# Designing a minibinder for a YCII-related protein

The target is a YCII-related domain-containing protein from Basidiobolus meristosporus CBS 931.73.

Target sequence: MNCFRIRAISSVKSISRSATTKGFSSSSAAHKQYLVIAKDFIDAEAISRRLATREVHLDRCRELYKQNKILVVGALRSDDSDYGKMLGSCHIYEAKNVEEVKKIISQDPYIDARVWEDVKIIPLKLVDLSEDAQ

Starting binder: SFKEEVEEAEKFMNDFFKKFKIKKKKDQMNFLALLLNEKLNPDEEKFLKKLKEVLKKAGIPEKYLEEIKEILKEFLEKFPLDAFEAYINKKANE

This is the structural model for those sequences.
Amino acid sequence: MNCFRIRAISSVKSISRSATTKGFSSSSAAHKQYLVIAKDFIDAEAISRRLATREVHLDRCRELYKQNKILVVGALRSDDSDYGKMLGSCHIYEAKNVEEVKKIISQDPYIDARVWEDVKIIPLKLVDLSEDAQ
Amino acid sequence: SFKEEVEEAEKFMNDFFKKFKIKKKKDQMNFLALLLNEKLNPDEEKFLKKLKEVLKKAGIPEKYLEEIKEILKEFLEKFPLDAFEAYINKKANE
């Protein structure tokens, strides 16, 4: 039985900018972005479960990336040395709404393997800084 | 020093992977997960059962089971948990 909860933070005080979307592709305007901060279980065996599950998790992330459903995948670390402990994950998803993100997260191998204990979903607005976005 | 101990653990496992031609990262991580689990919750019967599974998945003939078991037990005796965890984190960050 899973001992985790997925929480969407809808009350985050946002700095809203009414930005002109000149030069942005219509596909980027059709979908929304979500920052996901996942915290690992802290029991002594959590890292073992993460290591055993890592390749299946990354294979799934690669498929999501090919489908334009995930933009960024990263690990949260205790420090930036080569020996930093894995504390969790940081992902940026692209989806129509938060419910799609919740579904994607619930199907992540890290859930059933008890790697992620707590998952927060924060609506995100990415700014395109590339010259080609004009 | 701690850094030297981590590097020694890394060299030990890299030598092991090279000796048995364990090239796929998935197979290497399966061995590391097996070792970490045994370090945290020692259980010889469970360790041996899982080792056989890991060997089979890696395509390693069963005739090497006893030799590999002894090499992995040497690793477990030689390196403390904190050095092993640091090595695992370094490898996972790659």
């Amino acid at each position: 039985m899973n001992c985790f909860r997925i929480r969407a933070i809808s009350s985050v005080k946002s700095i809203s900018r009414s930005a002109t979307t000149k030069g942005f592709s219509s596909s980027s305007a059709a979908h929304k972005q979500y920052l996901v901060i996942a915290k690992d279980f802290i029991d002594a065996e959590a890292i073992s479960r993460r290591l055993a599950t890592r390749e299946v998790h990354l294979d799934r992330c690669r498929e999501l990336y090919k489908q334009n459903k995930i933009l960024v995948v990263g690990a949260l670390r205790s420090d930036d040395s080569d020996y930093g402990k894995m504390l969790g994950s940081c992902h940026i998803y692209e989806a129509k709404n938060v419910e799609e993100v919740k579904k994607i997260i619930s199907q992540d191998p890290y859930i059933d393997a008890r790697v992620w204990e707590d998952v927060k979903i924060i609506p995100l607005k990415l700014v395109d800084l590339s010259e080609d976005a004009q | 020093s701690f850094k030297e101990e981590v590097e020694e653990a890394e060299k030990f496992m890299n030598d092991f992977f090279k000796k048995f031609k364990i090239k796929k990262k998935k197979d290497q991580m399966n061995f590391l997960a097996l070792l970490l689990n045994e370090k945290l919750n020692p259980d010889e019967e469970k360790f041996l059962k899982k080792l056989k599974e890991v060997l089979k998945k890696a395509g390693i003939p069963e005739k090497y089971l006893e030799e590999i078991k002894e090499i992995l037990k040497e690793f477990l005796e030689k390196f403390p948990l904190d050095a092993f965890e640091a090595y695992i984190n370094k490898k996972a960050n790659e």

All structures and outcomes here come from comparing computed models of the interface, and none is measured.

## Binder helix 5 and the target's loop

Q: A colleague expects A92->T + N93->L to bind more poorly than the starting binder. Do the predictions agree?

A: Yes, predicted binding is weaker, and the start remains the current lead. In helix 5, binder A92 rests against target M86 and binder N93 against target R77. The variant cannot be placed reliably, and neither substitution can be blamed alone.

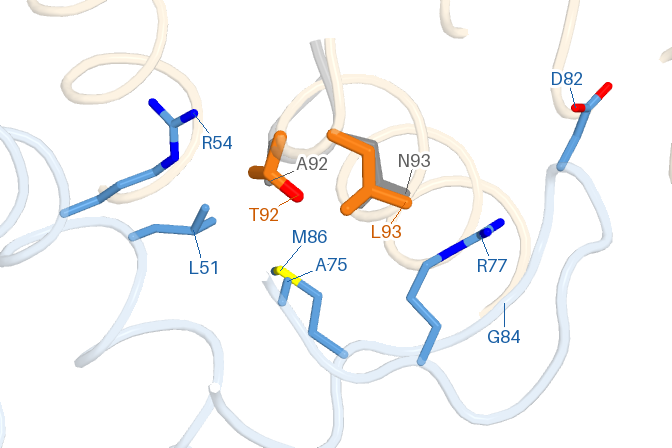
A92->T + N93->L near target R77 and M86, with old side chains gray, new ones orange and target residues blue. Each close-up shows one of several predicted models, with close polar atoms joined by dashes; the text follows the consensus of the predictions, so the two can differ.

Q: Is the N89->D design predicted to be a poorer binder than the current lead?

A: Yes, a poorer one, so it is dropped. Binder N89 lies along target loop residues Y83, G84 and K85, while the aspartate design has no dependable placement. The two side chains are similar in size, which suggests that the negative charge is unwelcome.

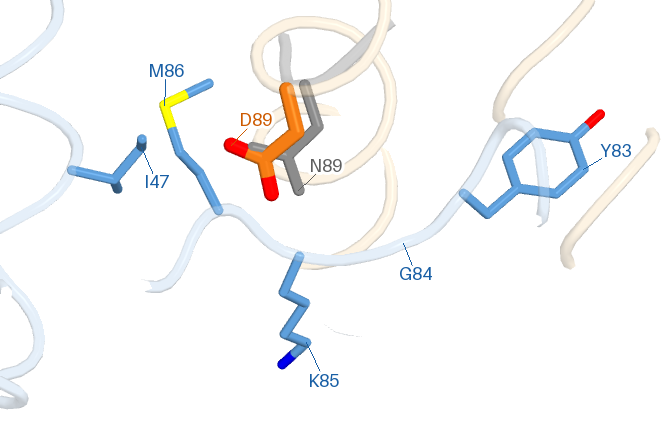
N89->D beside target Y83, G84 and K85.

Q: Does A92->M weaken or strengthen the modelled grip?

A: It strengthens it, and this design becomes the current lead. Alanine reaches only target M86, whereas methionine also meets I47, R50, L51 and R54. Binder I88 gains contact with target I47 too. The long, flexible, nonpolar side chain probably fills space between the target's helix and loop.

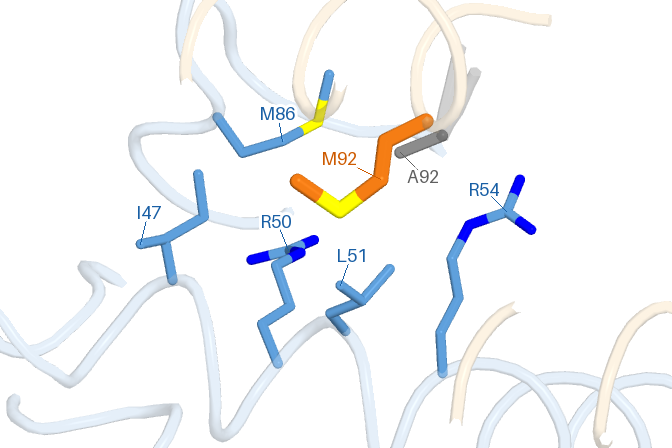
A92->M among target I47, R50, L51, R54 and M86.

Q: What does K90->R + N93->E do to predicted affinity?

A: It lowers it sharply, and the pair is discarded. In the current lead, binder K90 touches target Y83, and binder N93 hydrogen-bonds to target R77 and the backbone of D82 and G84. The variant's position is uncertain. Glutamate cannot donate hydrogen bonds as asparagine does, which may matter, though the substitutions are not tested separately.

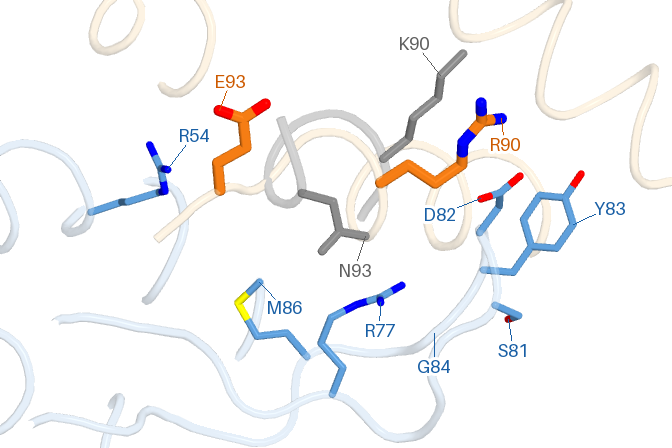
K90->R + N93->E near target R77, D82, Y83 and G84.

## Binder helix 2 and the target's helix

Q: Is a colleague correct that M29->E should bind more poorly than the current lead?

A: No, it is predicted to bind more strongly and takes over as the current lead. Like the methionine before it, this helix 2 glutamate lies against target L51, but it adds a salt bridge to target R54. That pairing appears to outweigh the like charge of nearby target E55.

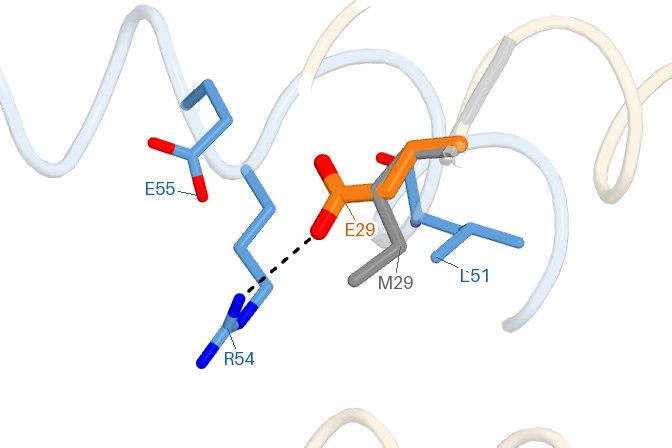
M29->E beside target L51, R54 and E55.

Q: Does E29->G + N89->L make a poorer binder in the model?

A: No, an equivalent one, and the current lead stays. Glycine gives up the salt bridge and only grazes target L51 and A52, while binder L32 gains contact with L51. Leucine at binder position 89 keeps target Y83 and K85 and trades G84 for I47. New nonpolar contacts may offset the losses.

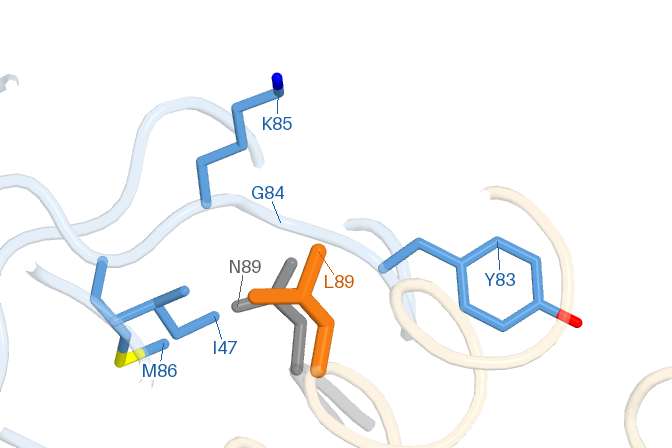
N89->L near target I47, Y83, G84 and K85.

Q: Would L36->I loosen or tighten the predicted hold on the target?

A: Neither, it is essentially unchanged, so the substitution is not adopted here. Binder L36 contacts target I47 and S48, and isoleucine keeps only S48. Either of these equally sized nonpolar side chains seems to serve.

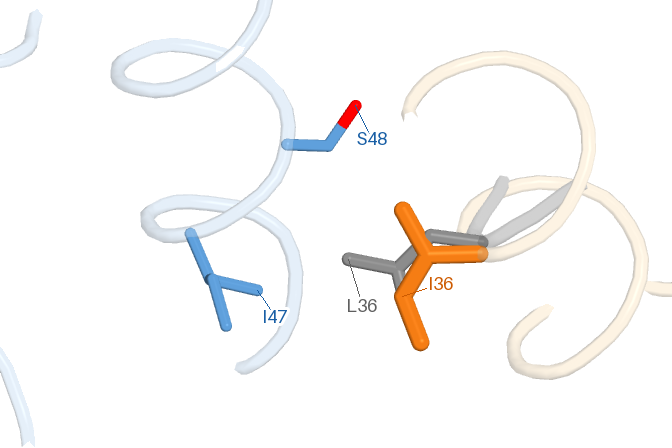
L36->I next to target I47 and S48.

Q: How does N30->Q affect computed affinity?

A: It raises it, giving a new current lead. Binder N30 just brushes target A52. Glutamine, one carbon longer, hydrogen-bonds to that residue's backbone, and the backbone of binder A33 gains a hydrogen bond to target S48. The extra reach plausibly seats helix 2 better.

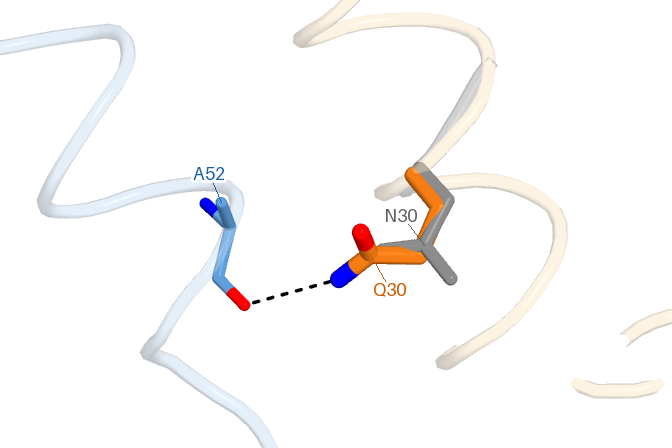
N30->Q beside target A52.

Q: My colleague thinks L32->Q binds more poorly than the current lead. Is that the prediction?

A: No, predicted binding is comparable, and L32 is kept. Both side chains only skim target L51, which may explain the tolerance. Backbone hydrogen bonds from binder A33 to target S48 and binder M92 to target R54 disappear without evident cost.

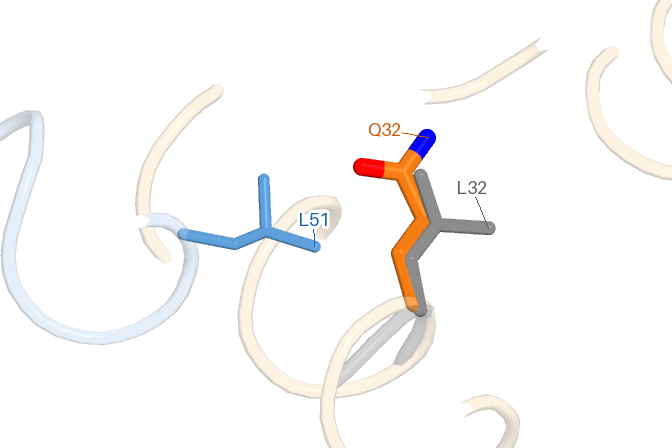
L32->Q near target L51.

## Binder helices 1 and 2

Q: Is F2->I expected to be a poorer binder?

A: No, it is modelled as about equal, and the current lead stands. Binder F2, in helix 1, leans on target Y83, while isoleucine makes no lasting contact. The M92 backbone bond to target R54 also goes. The aromatic contact appears dispensable, perhaps because other binder residues surround Y83.

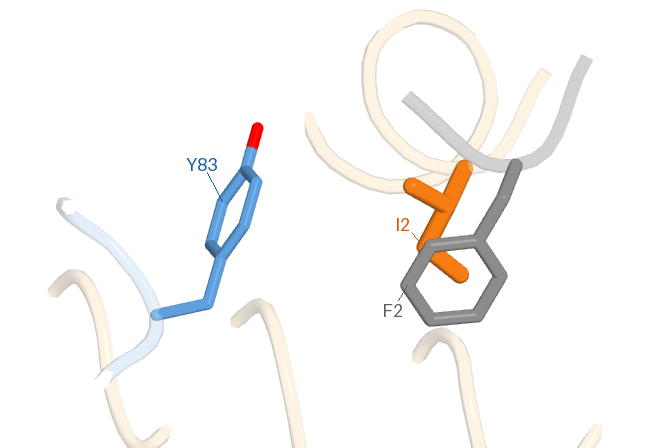
F2->I near target Y83.

Q: Does K3->R + L36->A weaken or strengthen the computed grip?

A: It weakens it, so neither is carried forward. Binder position 3 is marginal to target Y83 with either side chain. Alanine at 36 loses target I47 and scarcely reaches S48, and binder A33 loses its hydrogen bond to S48. Lost bulk at 36 is the likelier cause, though it is not isolated.

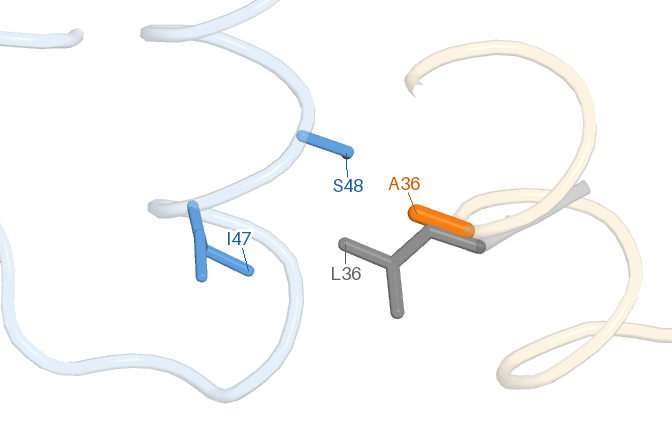
L36->A next to target I47 and S48.

Q: What happens to predicted affinity with L36->I + N37->K?

A: It rises, and both substitutions enter the current lead. Binder I36 again keeps target S48 and loses I47. Binder position 37 exchanges a hydrogen bond to S48 for contact with target E45. Since L36->I alone is neutral in an earlier design, the lysine probably supplies the gain. Its positive charge should suit E45, although no salt bridge is seen.

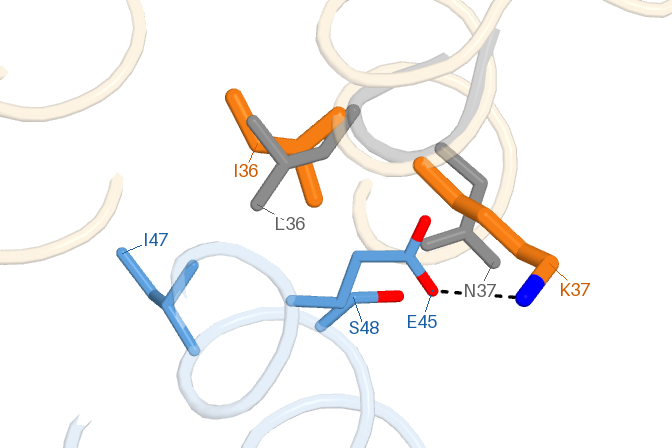
L36->I + N37->K near target E45, I47 and S48.

## Around target R54, Y83 and S48

Q: A colleague suspects that V6->M + K25->H binds more poorly than the current lead. Does the model agree?

A: Yes, predicted binding is far weaker, and the pair is rejected. Binder V6 contacts target Y83, and binder K25 lies against target E55, close to the like-charged R54. The variant has no trustworthy binding arrangement, so its contacts cannot explain the drop.

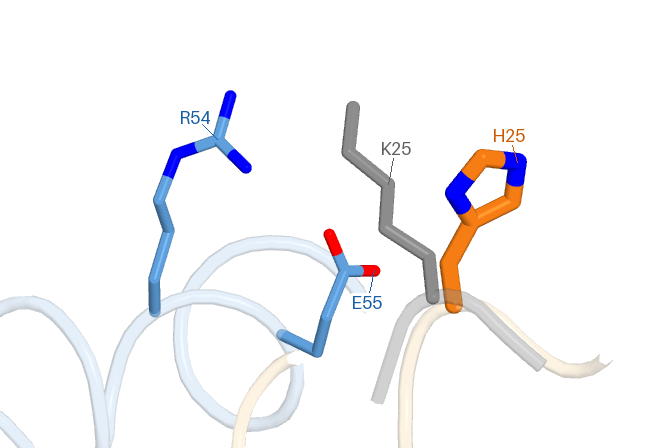
K25->H near target R54 and E55, with the variant laid onto the earlier design's pose.

Q: Is N89->E a poorer binder by prediction?

A: Yes, much poorer, so N89 stays. Glutamate keeps target Y83 and K85, trades G84 for I47 and hydrogen-bonds to the M86 backbone. Elsewhere, binder F2 loses target Y83, K25 loses E55 and A33 loses its bond to S48. Alongside the aspartate result, this suggests that the site disfavors negative charge, despite the neighboring K85.

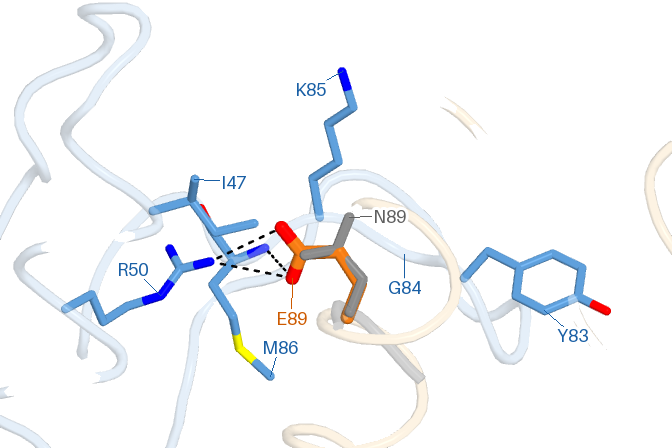
N89->E among target I47, Y83, G84, K85 and M86.

Q: Will K25->R + A33->G loosen or tighten the modelled grip?

A: It loosens it greatly, and the current lead is retained. Arginine stays near the positive target R54 but loses E55. Binder A33 nestles against target L51 and A52 and hydrogen-bonds to S48, whereas glycine hardly meets the surface. Binder Q30 also loses its bond to A52. Glycine's missing methyl group and weak helix preference could both contribute, as could the arginine.

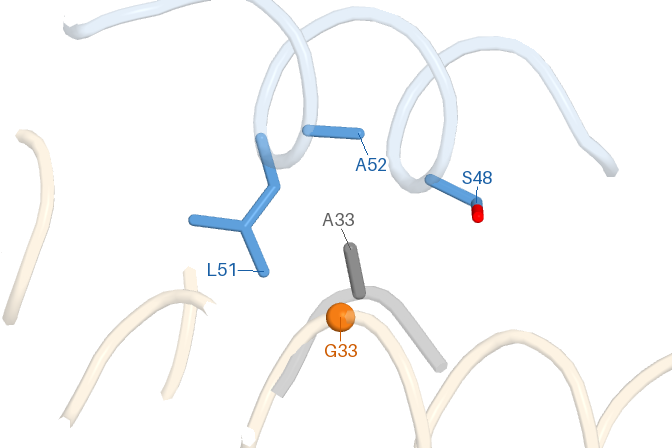
A33->G beside target S48, L51 and A52.

Q: What does V6->E + E85->R do to computed affinity?

A: It lowers it steeply, and both are left out. Glutamate at binder position 6 keeps valine's contact with target Y83 and adds a hydrogen bond to it. Binder position 85 only grazes target I47, before and after. Binder F2 loses Y83 and M92 loses target R54, but similar losses are tolerated in other designs, so the contacts do not explain a drop this large.

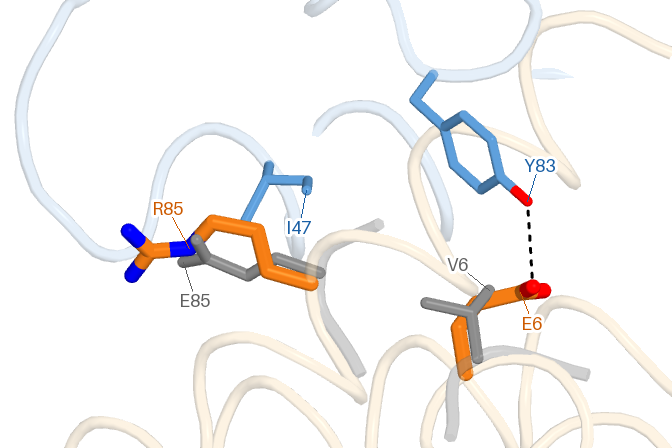
V6->E + E85->R near target I47 and Y83.

Q: Is my colleague justified in expecting K25->F + I36->V to bind more poorly than the current lead?

A: Yes, it is predicted to bind far more poorly and is set aside. Phenylalanine lies against target R54 and gives up lysine's contact with E55. The smaller valine still meets target S48, while binder F2 loses Y83 and M92 loses R54. Every design replacing K25 fares much worse, hinting that the lysine matters, but each carries a second substitution.

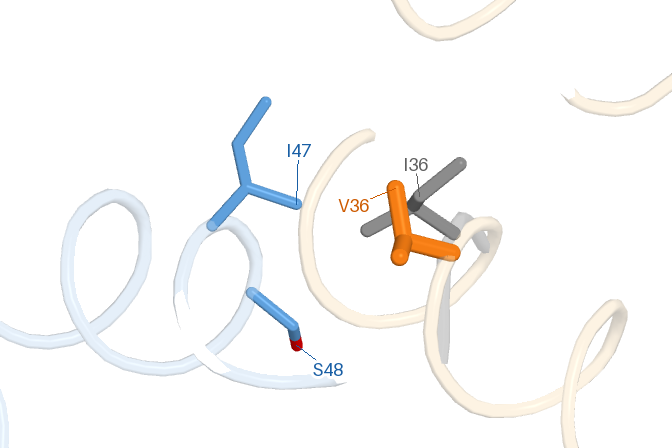
I36->V next to target I47 and S48.

## What the target wants from a binder

The best design carries M29->E + N30->Q + L36->I + N37->K + A92->M. It has a confidently modelled interface and is predicted to bind far better than the start.

Final binder: SFKEEVEEAEKFMNDFFKKFKIKKKKDQEQFLALLIKEKLNPDEEKFLKKLKEVLKKAGIPEKYLEEIKEILKEFLEKFPLDAFEAYINKKMNE

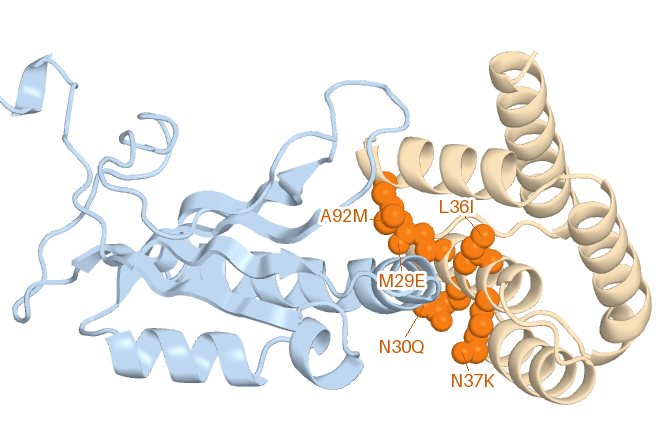
The final complex, with the target pale blue, the binder pale orange and side chains that differ from the start as orange spheres.

On binder helix 5, the predictions favor a long nonpolar methionine at 92, between the target's helix and M86. They also favor keeping N93 for hydrogen bonds to target R77 and the loop backbone, and an uncharged residue at 89 beside target Y83.

On helix 2, they favor glutamate at 29 opposite target R54, glutamine at 30 to reach the A52 backbone, leucine or isoleucine at 36 against S48, and probably lysine at 37 beside E45. Binder positions 2 and 32 tolerate the substitutions tried.

The clearest thing to avoid is an acidic residue at binder position 89. On the weaker evidence of paired substitutions, the predictions also discourage shrinking 33 or 36 and replacing V6, K25 or N93.